# Antibody variants against a deazaflavin-dependent nitroreductase family protein

The target, from the Terrabacteria group: MNPTDSPIDWVAKHIKEYIETDGRKGHRRWGVTTLLLITRGRRSGLPRRTALIYGTDGERLVVVGSNGGADAHPAWYLNLLAEPSAHVQVGAEQFAVTAVEAEGEERERLWEMMAGLWADYERYRTGTSRAIPVVVLERAGPSAG

The starting antibody Fv: VH: QVQLQESGPGLVKPSETLSLTCTVSGFSVTGYFLHWVRQAPGKGLEWLGVITSNGRIFYNTPFTSRLTISVDTSKNQFSLKLSSVTAADTAVYYCARSDASALAHWGQGTLVTVSS VL: EIVLTQSPDFQSVTPKEKVTITCRASQSVGYGLHWYQQKPDQSPKLLIKHADLLHSGIPSRFSGSGSGTDFTLTINSLEAEDAATYYCQQTRFFPRTFGQGTKLEIK

Backbone model:
Amino acid sequence: MNPTDSPIDWVAKHIKEYIETDGRKGHRRWGVTTLLLITRGRRSGLPRRTALIYGTDGERLVVVGSNGGADAHPAWYLNLLAEPSAHVQVGAEQFAVTAVEAEGEERERLWEMMAGLWADYERYRTGTSRAIPVVVLERAGPSAG
Amino acid sequence: QVQLQESGPGLVKPSETLSLTCTVSGFSVTGYFLHWVRQAPGKGLEWLGVITSNGRIFYNTPFTSRLTISVDTSKNQFSLKLSSVTAADTAVYYCARSDASALAHWGQGTLVTVSS
Amino acid sequence: EIVLTQSPDFQSVTPKEKVTITCRASQSVGYGLHWYQQKPDQSPKLLIKHADLLHSGIPSRFSGSGSGTDFTLTINSLEAEDAATYYCQQTRFFPRTFGQGTKLEIK
Repeated sequence: MNPTDSPIDWVAKHIKEYIETDGRKGHRRWGVTTLLLITRGRRSGLPRRTALIYGTDGERLVVVGSNGGADAHPAWYLNLLAEPSAHVQVGAEQFAVTAVEAEGEERERLWEMMAGLWADYERYRTGTSRAIPVVVLERAGPSAG
Repeated sequence: QVQLQESGPGLVKPSETLSLTCTVSGFSVTGYFLHWVRQAPGKGLEWLGVITSNGRIFYNTPFTSRLTISVDTSKNQFSLKLSSVTAADTAVYYCARSDASALAHWGQGTLVTVSS
Repeated sequence: EIVLTQSPDFQSVTPKEKVTITCRASQSVGYGLHWYQQKPDQSPKLLIKHADLLHSGIPSRFSGSGSGTDFTLTINSLEAEDAATYYCQQTRFFPRTFGQGTKLEIK
């Protein structure tokens, strides 16, 4: 079972260890690096936290909305469509970000990077009819509060 | 069409540095994972390392102190240097490009012999 | 480091038979497992990617299956040109690792 596609219980356990250890457990896991993403729920307005595999592109963080290959987009992506301001924890560091979906040639380049880090993404892409989004998280200033 | 071609000296003296260049065509070295793999005569494939599309480098554990992988974007090339070679480093050396982690594109390979 | 153990190391095979080669990973690699064919004095050639996806231009007699730790390459009706050495490779973890190889020869 792929951790990024795990039932909520697997994600919740990973998040708990990540928070409790300030990322010492969880930042590097399963052969990849992971972050915690906090988005604003598009219906509730309440913060929602999830864990994602990430790659880097310069100073930017890159995440993939594979939802384990499911035909539906993950909730965090839909939340970011409604409100692109979010927060992340990367290891011990926490900061605000702004989400931008990659398109065109940039999307293809970043897809190749992410599928190079986590091969399961390519299998998910071929197993679903939806276009799996590639999302860039750019560090935002502290005034976003 | 995607092509990769290794070049460099076929003979290297022990304790010296093995240096190879991979010249690519049909794509830019930027934006792809670019690997070095070797195969000692009569043996299996051994992954040496990679430079990723964003410039991160991963080396196979035994080589972390001796191996350098670099890219030259102006020449559309990437390179391997392996210092302090011994006879155990005699092998066919391949450069390769991966697509979604699978090594879909390989050079023809070049034999490097380490001998006095 | 992830160790990939192939079985068998060597197999003498008859054309038109079904041939199965296995690859066992020391820990789960998900679907990050690929298969390569190498003929003497040639570069390796990608056959199967991501456990079970046939690479472009590869004959349909080749197929892959499995996930996690146990993977299989199948040649449904062996042809003489399939005599080669076959390698699995995992790409879930760095460093990337190859299996030791399986050599197929024609009887």

The site is mostly helical, spanning target residues R109 to T126, with strand residue T56 and loop residues W30 and W118 also taking part. Numbering is sequential along each chain. All structures and binding outcomes here are computed, not measured.

## The hydrophobic patch and target D120

Q: Imagine a variant that differs from the start only by heavy-chain F33I and S53D and light-chain G30Y. How does its affinity compare?

A: It is predicted to be far lower. Heavy-chain F33 originally lies against target M113, G116 and L117, while heavy-chain S53 grazes target M113 and light-chain G30 grazes target D120. The variant cannot be placed reliably. Losing an aromatic ring over a hydrophobic patch may hurt, but no mutation can be blamed individually.

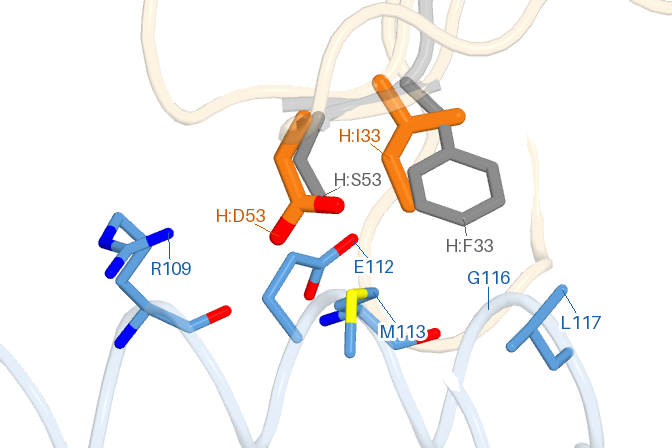
Heavy-chain F33I and S53D on the earlier pose near target M113, G116 and L117, with old side chains gray, new ones orange and target residues blue. Here and below, any dashes link polar atoms that lie close in one sampled model; the discussion ignores those that don't recur across predictions.

Q: True or false: light-chain Y31D outperforms the running best.

A: False; it is predicted to bind far worse. The tyrosine rests against target D120 and R123, and its backbone hydrogen-bonds to D120. No dependable pose emerges with aspartate, which probably sacrifices that packing and brings a repelling negative charge toward D120.

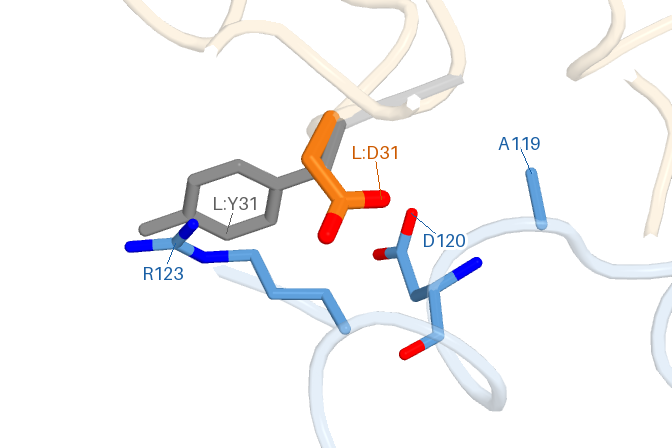
Light-chain Y31D, overlaid on the earlier pose beside target A119, D120 and R123.

## Around target A119 and R28

Q: Does binding survive light-chain T91A intact?

A: Yes, and it is predicted to improve, making this the running best. Both threonine and alanine only brush target A119, but light-chain H50 gains a hydrogen bond to the A119 backbone. The smaller side chain may let neighboring loops settle more comfortably.

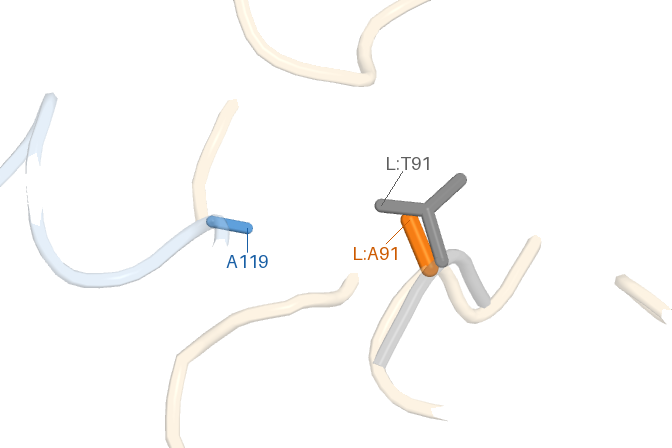
Light-chain T91A beside target A119.

Q: Heavy-chain R56Q: keep or toss?

A: Keep; modelled binding improves. The arginine sits near target R28, another positive charge, while glutamine makes no lasting target contact. Relief of repulsion is the likely benefit. The hydrogen bond from light-chain H50 to target A119 disappears, so it seems dispensable.

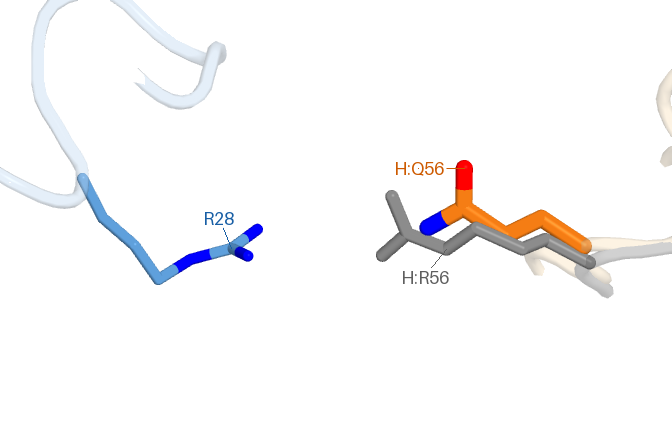
Heavy-chain R56Q near target R28.

## The light chain along target W118 to R123

Q: Suppose the running best changes only by light-chain H50W. What happens to affinity?

A: Predicted affinity falls sharply. Histidine sits against target A119 and E122. Tryptophan touches both and reaches R123, while heavy-chain A100 gains contact with target A115. These added contacts do not explain the loss, though the larger ring may strain the fit.

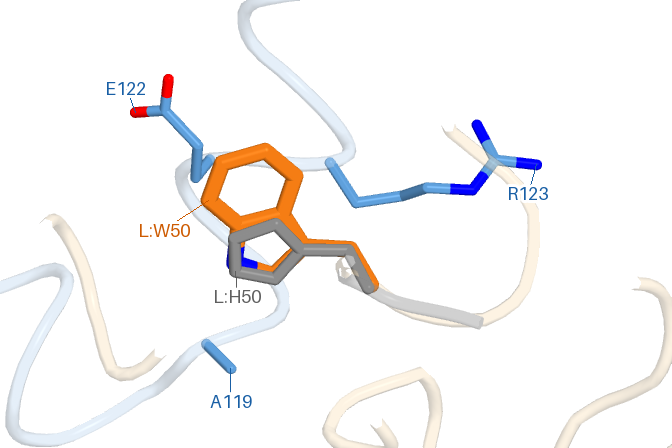
Light-chain H50W with target A119, E122 and R123.

Q: True or false: light-chain R92L binds better than the running best.

A: False; computed binding is weaker. Arginine leans on target W118 and forms a salt bridge with D120, whereas leucine touches both without pairing charges. New contacts form elsewhere with target L117, A119 and D120, but heavy-chain Y32 and A100 lose hold of target E112. Either the missing charge or this wider shift could be responsible.

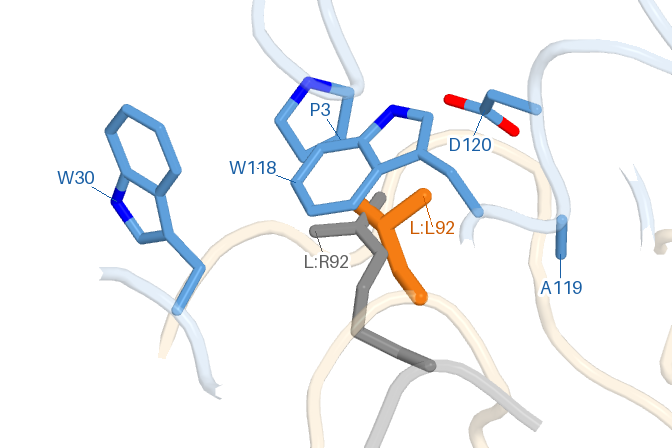
Light-chain R92L near target W30, W118 and D120.

## CDR-H3 against the helix

Q: Does binding withstand heavy-chain S101Y?

A: No, it is predicted to weaken greatly. Serine lightly touches target A115, G116 and A119, and the tyrosine variant has no trustworthy pose. These small target residues probably let the helix approach too closely to admit a ring.

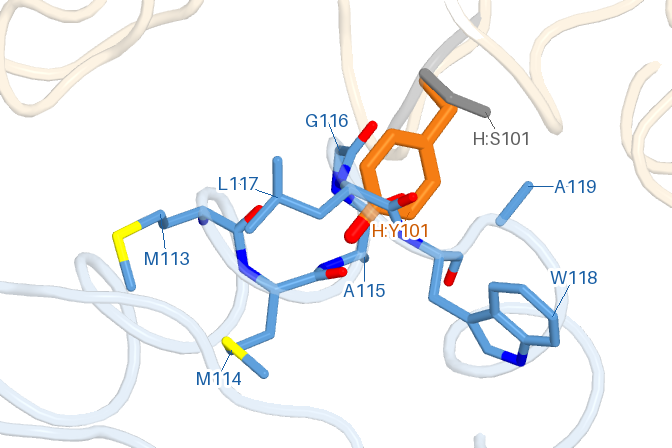
Heavy-chain S101Y, laid onto the earlier pose along target M113 to A119.

Q: Keep or toss heavy-chain A100S?

A: Toss; predicted binding is much worse. Alanine contacts target E122 and hydrogen-bonds through its backbone to target E112. Serine preserves both interactions and adds hydrogen bonds to both glutamates, so the contacts leave the result unexplained. Stripping water from these polar groups may cost more than the bonds repay.

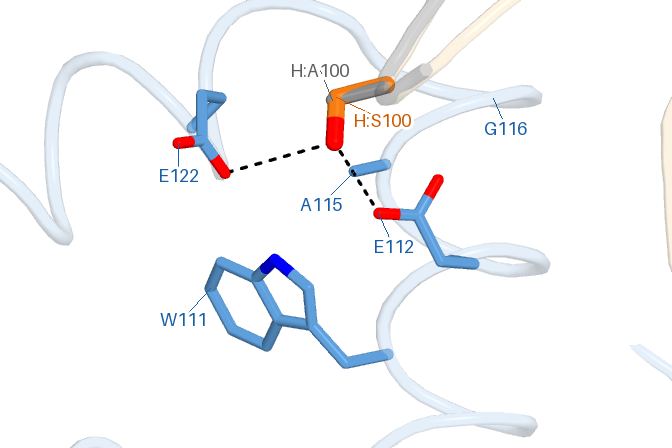
Heavy-chain A100S with target E112 and E122.

## CDR-L1 and the heavy-chain loops

Q: Picture the running best with just light-chain G30S added. How does its affinity compare?

A: It is predicted to be higher, and the mutation is carried forward. Glycine scarcely reaches target D120, whereas serine hydrogen-bonds to it. D120 meanwhile loses its bond to the light-chain Y31 backbone and its salt bridge with light-chain R92. A short hydroxyl side chain apparently suits this carboxylate well enough to offset both.

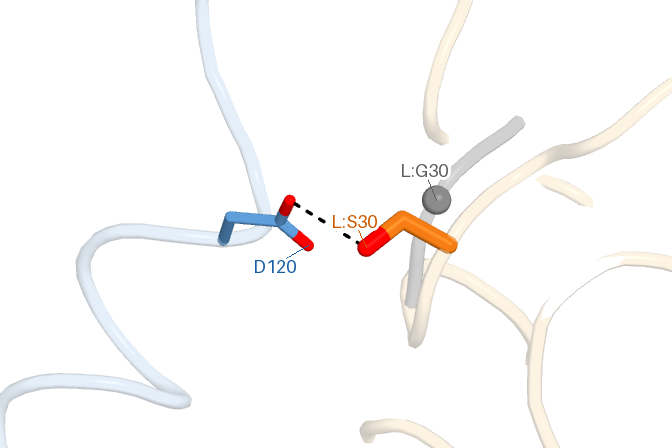
Light-chain G30S beside target D120.

Q: True or false: combining heavy-chain S98R with light-chain S30I and F93Y beats the running best.

A: False; it is expected to fall far short. Beforehand, heavy-chain S98 grazes target E112, light-chain S30 bonds to target D120, and light-chain F93 rests on target W30. The variant's placement is uncertain. Isoleucine lacks the bonding hydroxyl and arginine may crowd the helix, but the mutations' effects cannot be separated.

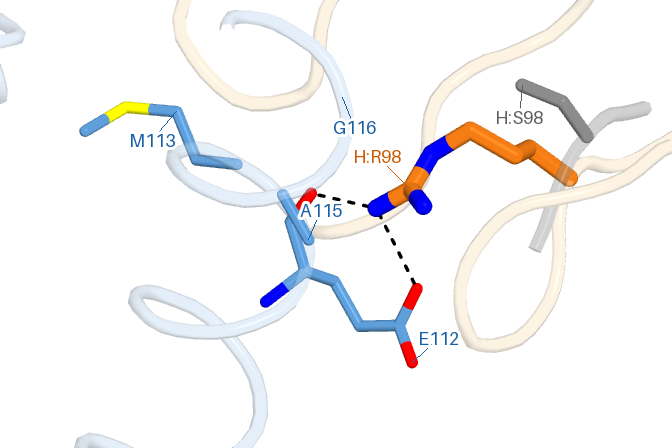
Heavy-chain S98R near target E112, M113, A115 and G116.

Q: Does binding come through heavy-chain S101I unharmed?

A: No, modelled binding drops steeply. Serine skims target A115, G116 and A119, while isoleucine leaves the complex without a reliable arrangement. Since both branched and aromatic replacements fare badly, size is the likely constraint.

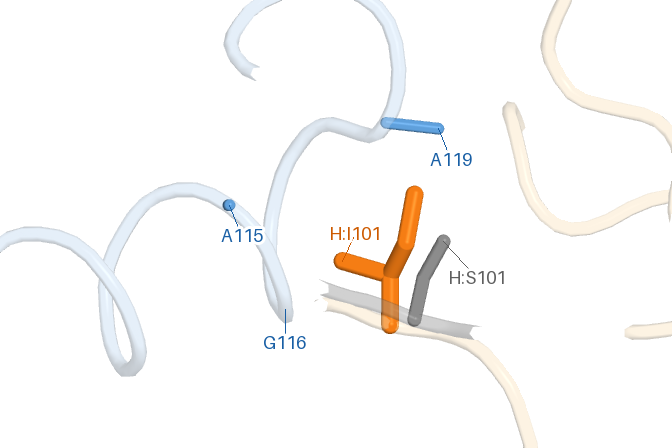
Heavy-chain S101I with target A115, G116 and A119.

Q: Heavy-chain G31S and I57L together with light-chain Y31F: keep or toss?

A: Keep; predicted binding improves, and all three join the running best. Heavy-chain S31 brushes target R109 as well as the E112 that glycine grazes. Neither residue at heavy-chain 57 touches the target consistently, and light-chain F31 retains tyrosine's contact with target R123. Such similar contacts do not reveal which mutation helps.

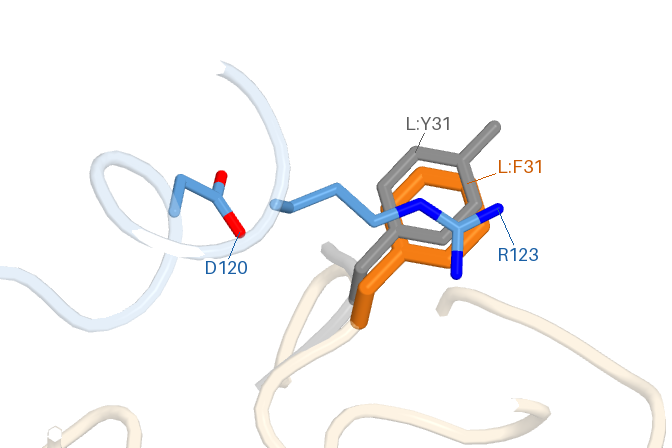
Light-chain Y31F beside target D120 and R123.

## Around target R123

Q: Imagine changing only light-chain D52G in the running best. Where does affinity land?

A: It is predicted to stay about the same, and D52 is retained. Aspartate forms a salt bridge with target R123, which glycine hardly touches. The bridge seems to add little, perhaps because water competes for both charges.

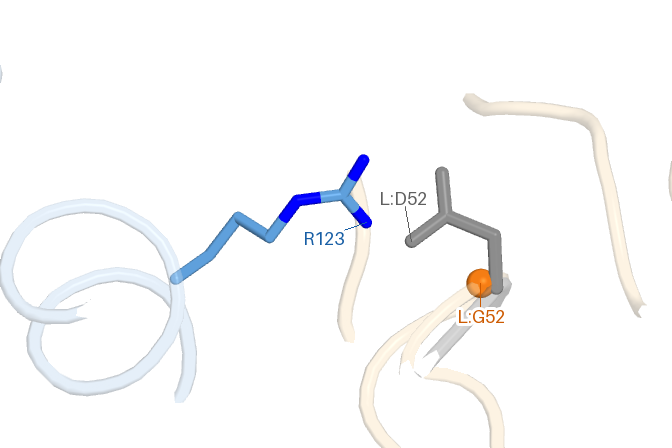
Light-chain D52G near target R123.

Q: True or false: light-chain F31W outdoes the running best.

A: False; the two roughly tie in predicted binding, so F31 stays. Both rings lie against target R123. Given the result with aspartate, an aromatic face seems to matter more here than ring size.

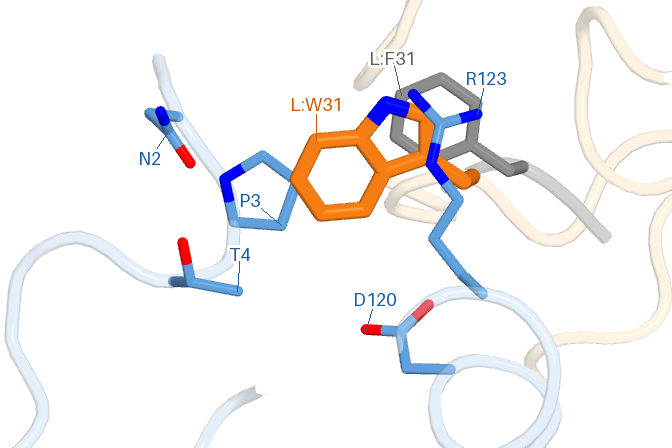
Light-chain F31W with target P3, D120 and R123.

## The whole interface

The best design overall: VH: QVQLQESGPGLVKPSETLSLTCTVSGFSVTSYFLHWVRQAPGKGLEWLGVITSNGQLFYNTPFTSRLTISVDTSKNQFSLKLSSVTAADTAVYYCARSDASALAHWGQGTLVTVSS VL: EIVLTQSPDFQSVTPKEKVTITCRASQSVSFGLHWYQQKPDQSPKLLIKHADLLHSGIPSRFSGSGSGTDFTLTINSLEAEDAATYYCQQARFFPRTFGQGTKLEIK

It carries heavy-chain G31S, R56Q and I57L and light-chain G30S, Y31F and T91A. It is predicted to bind far better than the start, with a confidently modelled interface.

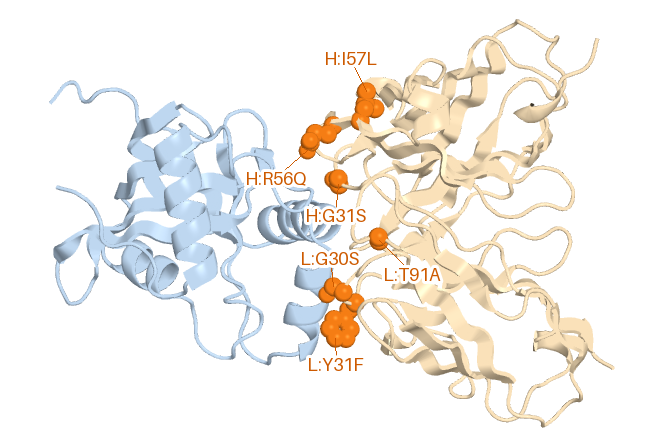
The final complex, with the target pale blue, the binder pale orange and side chains that differ from the start as orange spheres.

In this model, heavy-chain F33 covers target M113, G116 and L117, and heavy-chain Y32 and A100 hold target E112. Heavy-chain N54 hydrogen-bonds to target T56, and light-chain R96 to the target G116 backbone.

On the light chain, the predictions favor a small hydrogen-bond donor at 30 for target D120, an aromatic ring at 31 for target R123, histidine at 50, alanine at 91 and arginine at 92 against target W118. On the heavy chain, they favor neutral glutamine at 56, alanine at 100 and a small residue at 101.

They disfavor bulk at heavy-chain 101 or light-chain 50, a hydroxyl at heavy-chain 100, and like charges facing target R28 or D120. Extra contacts alone do not ensure better predicted binding.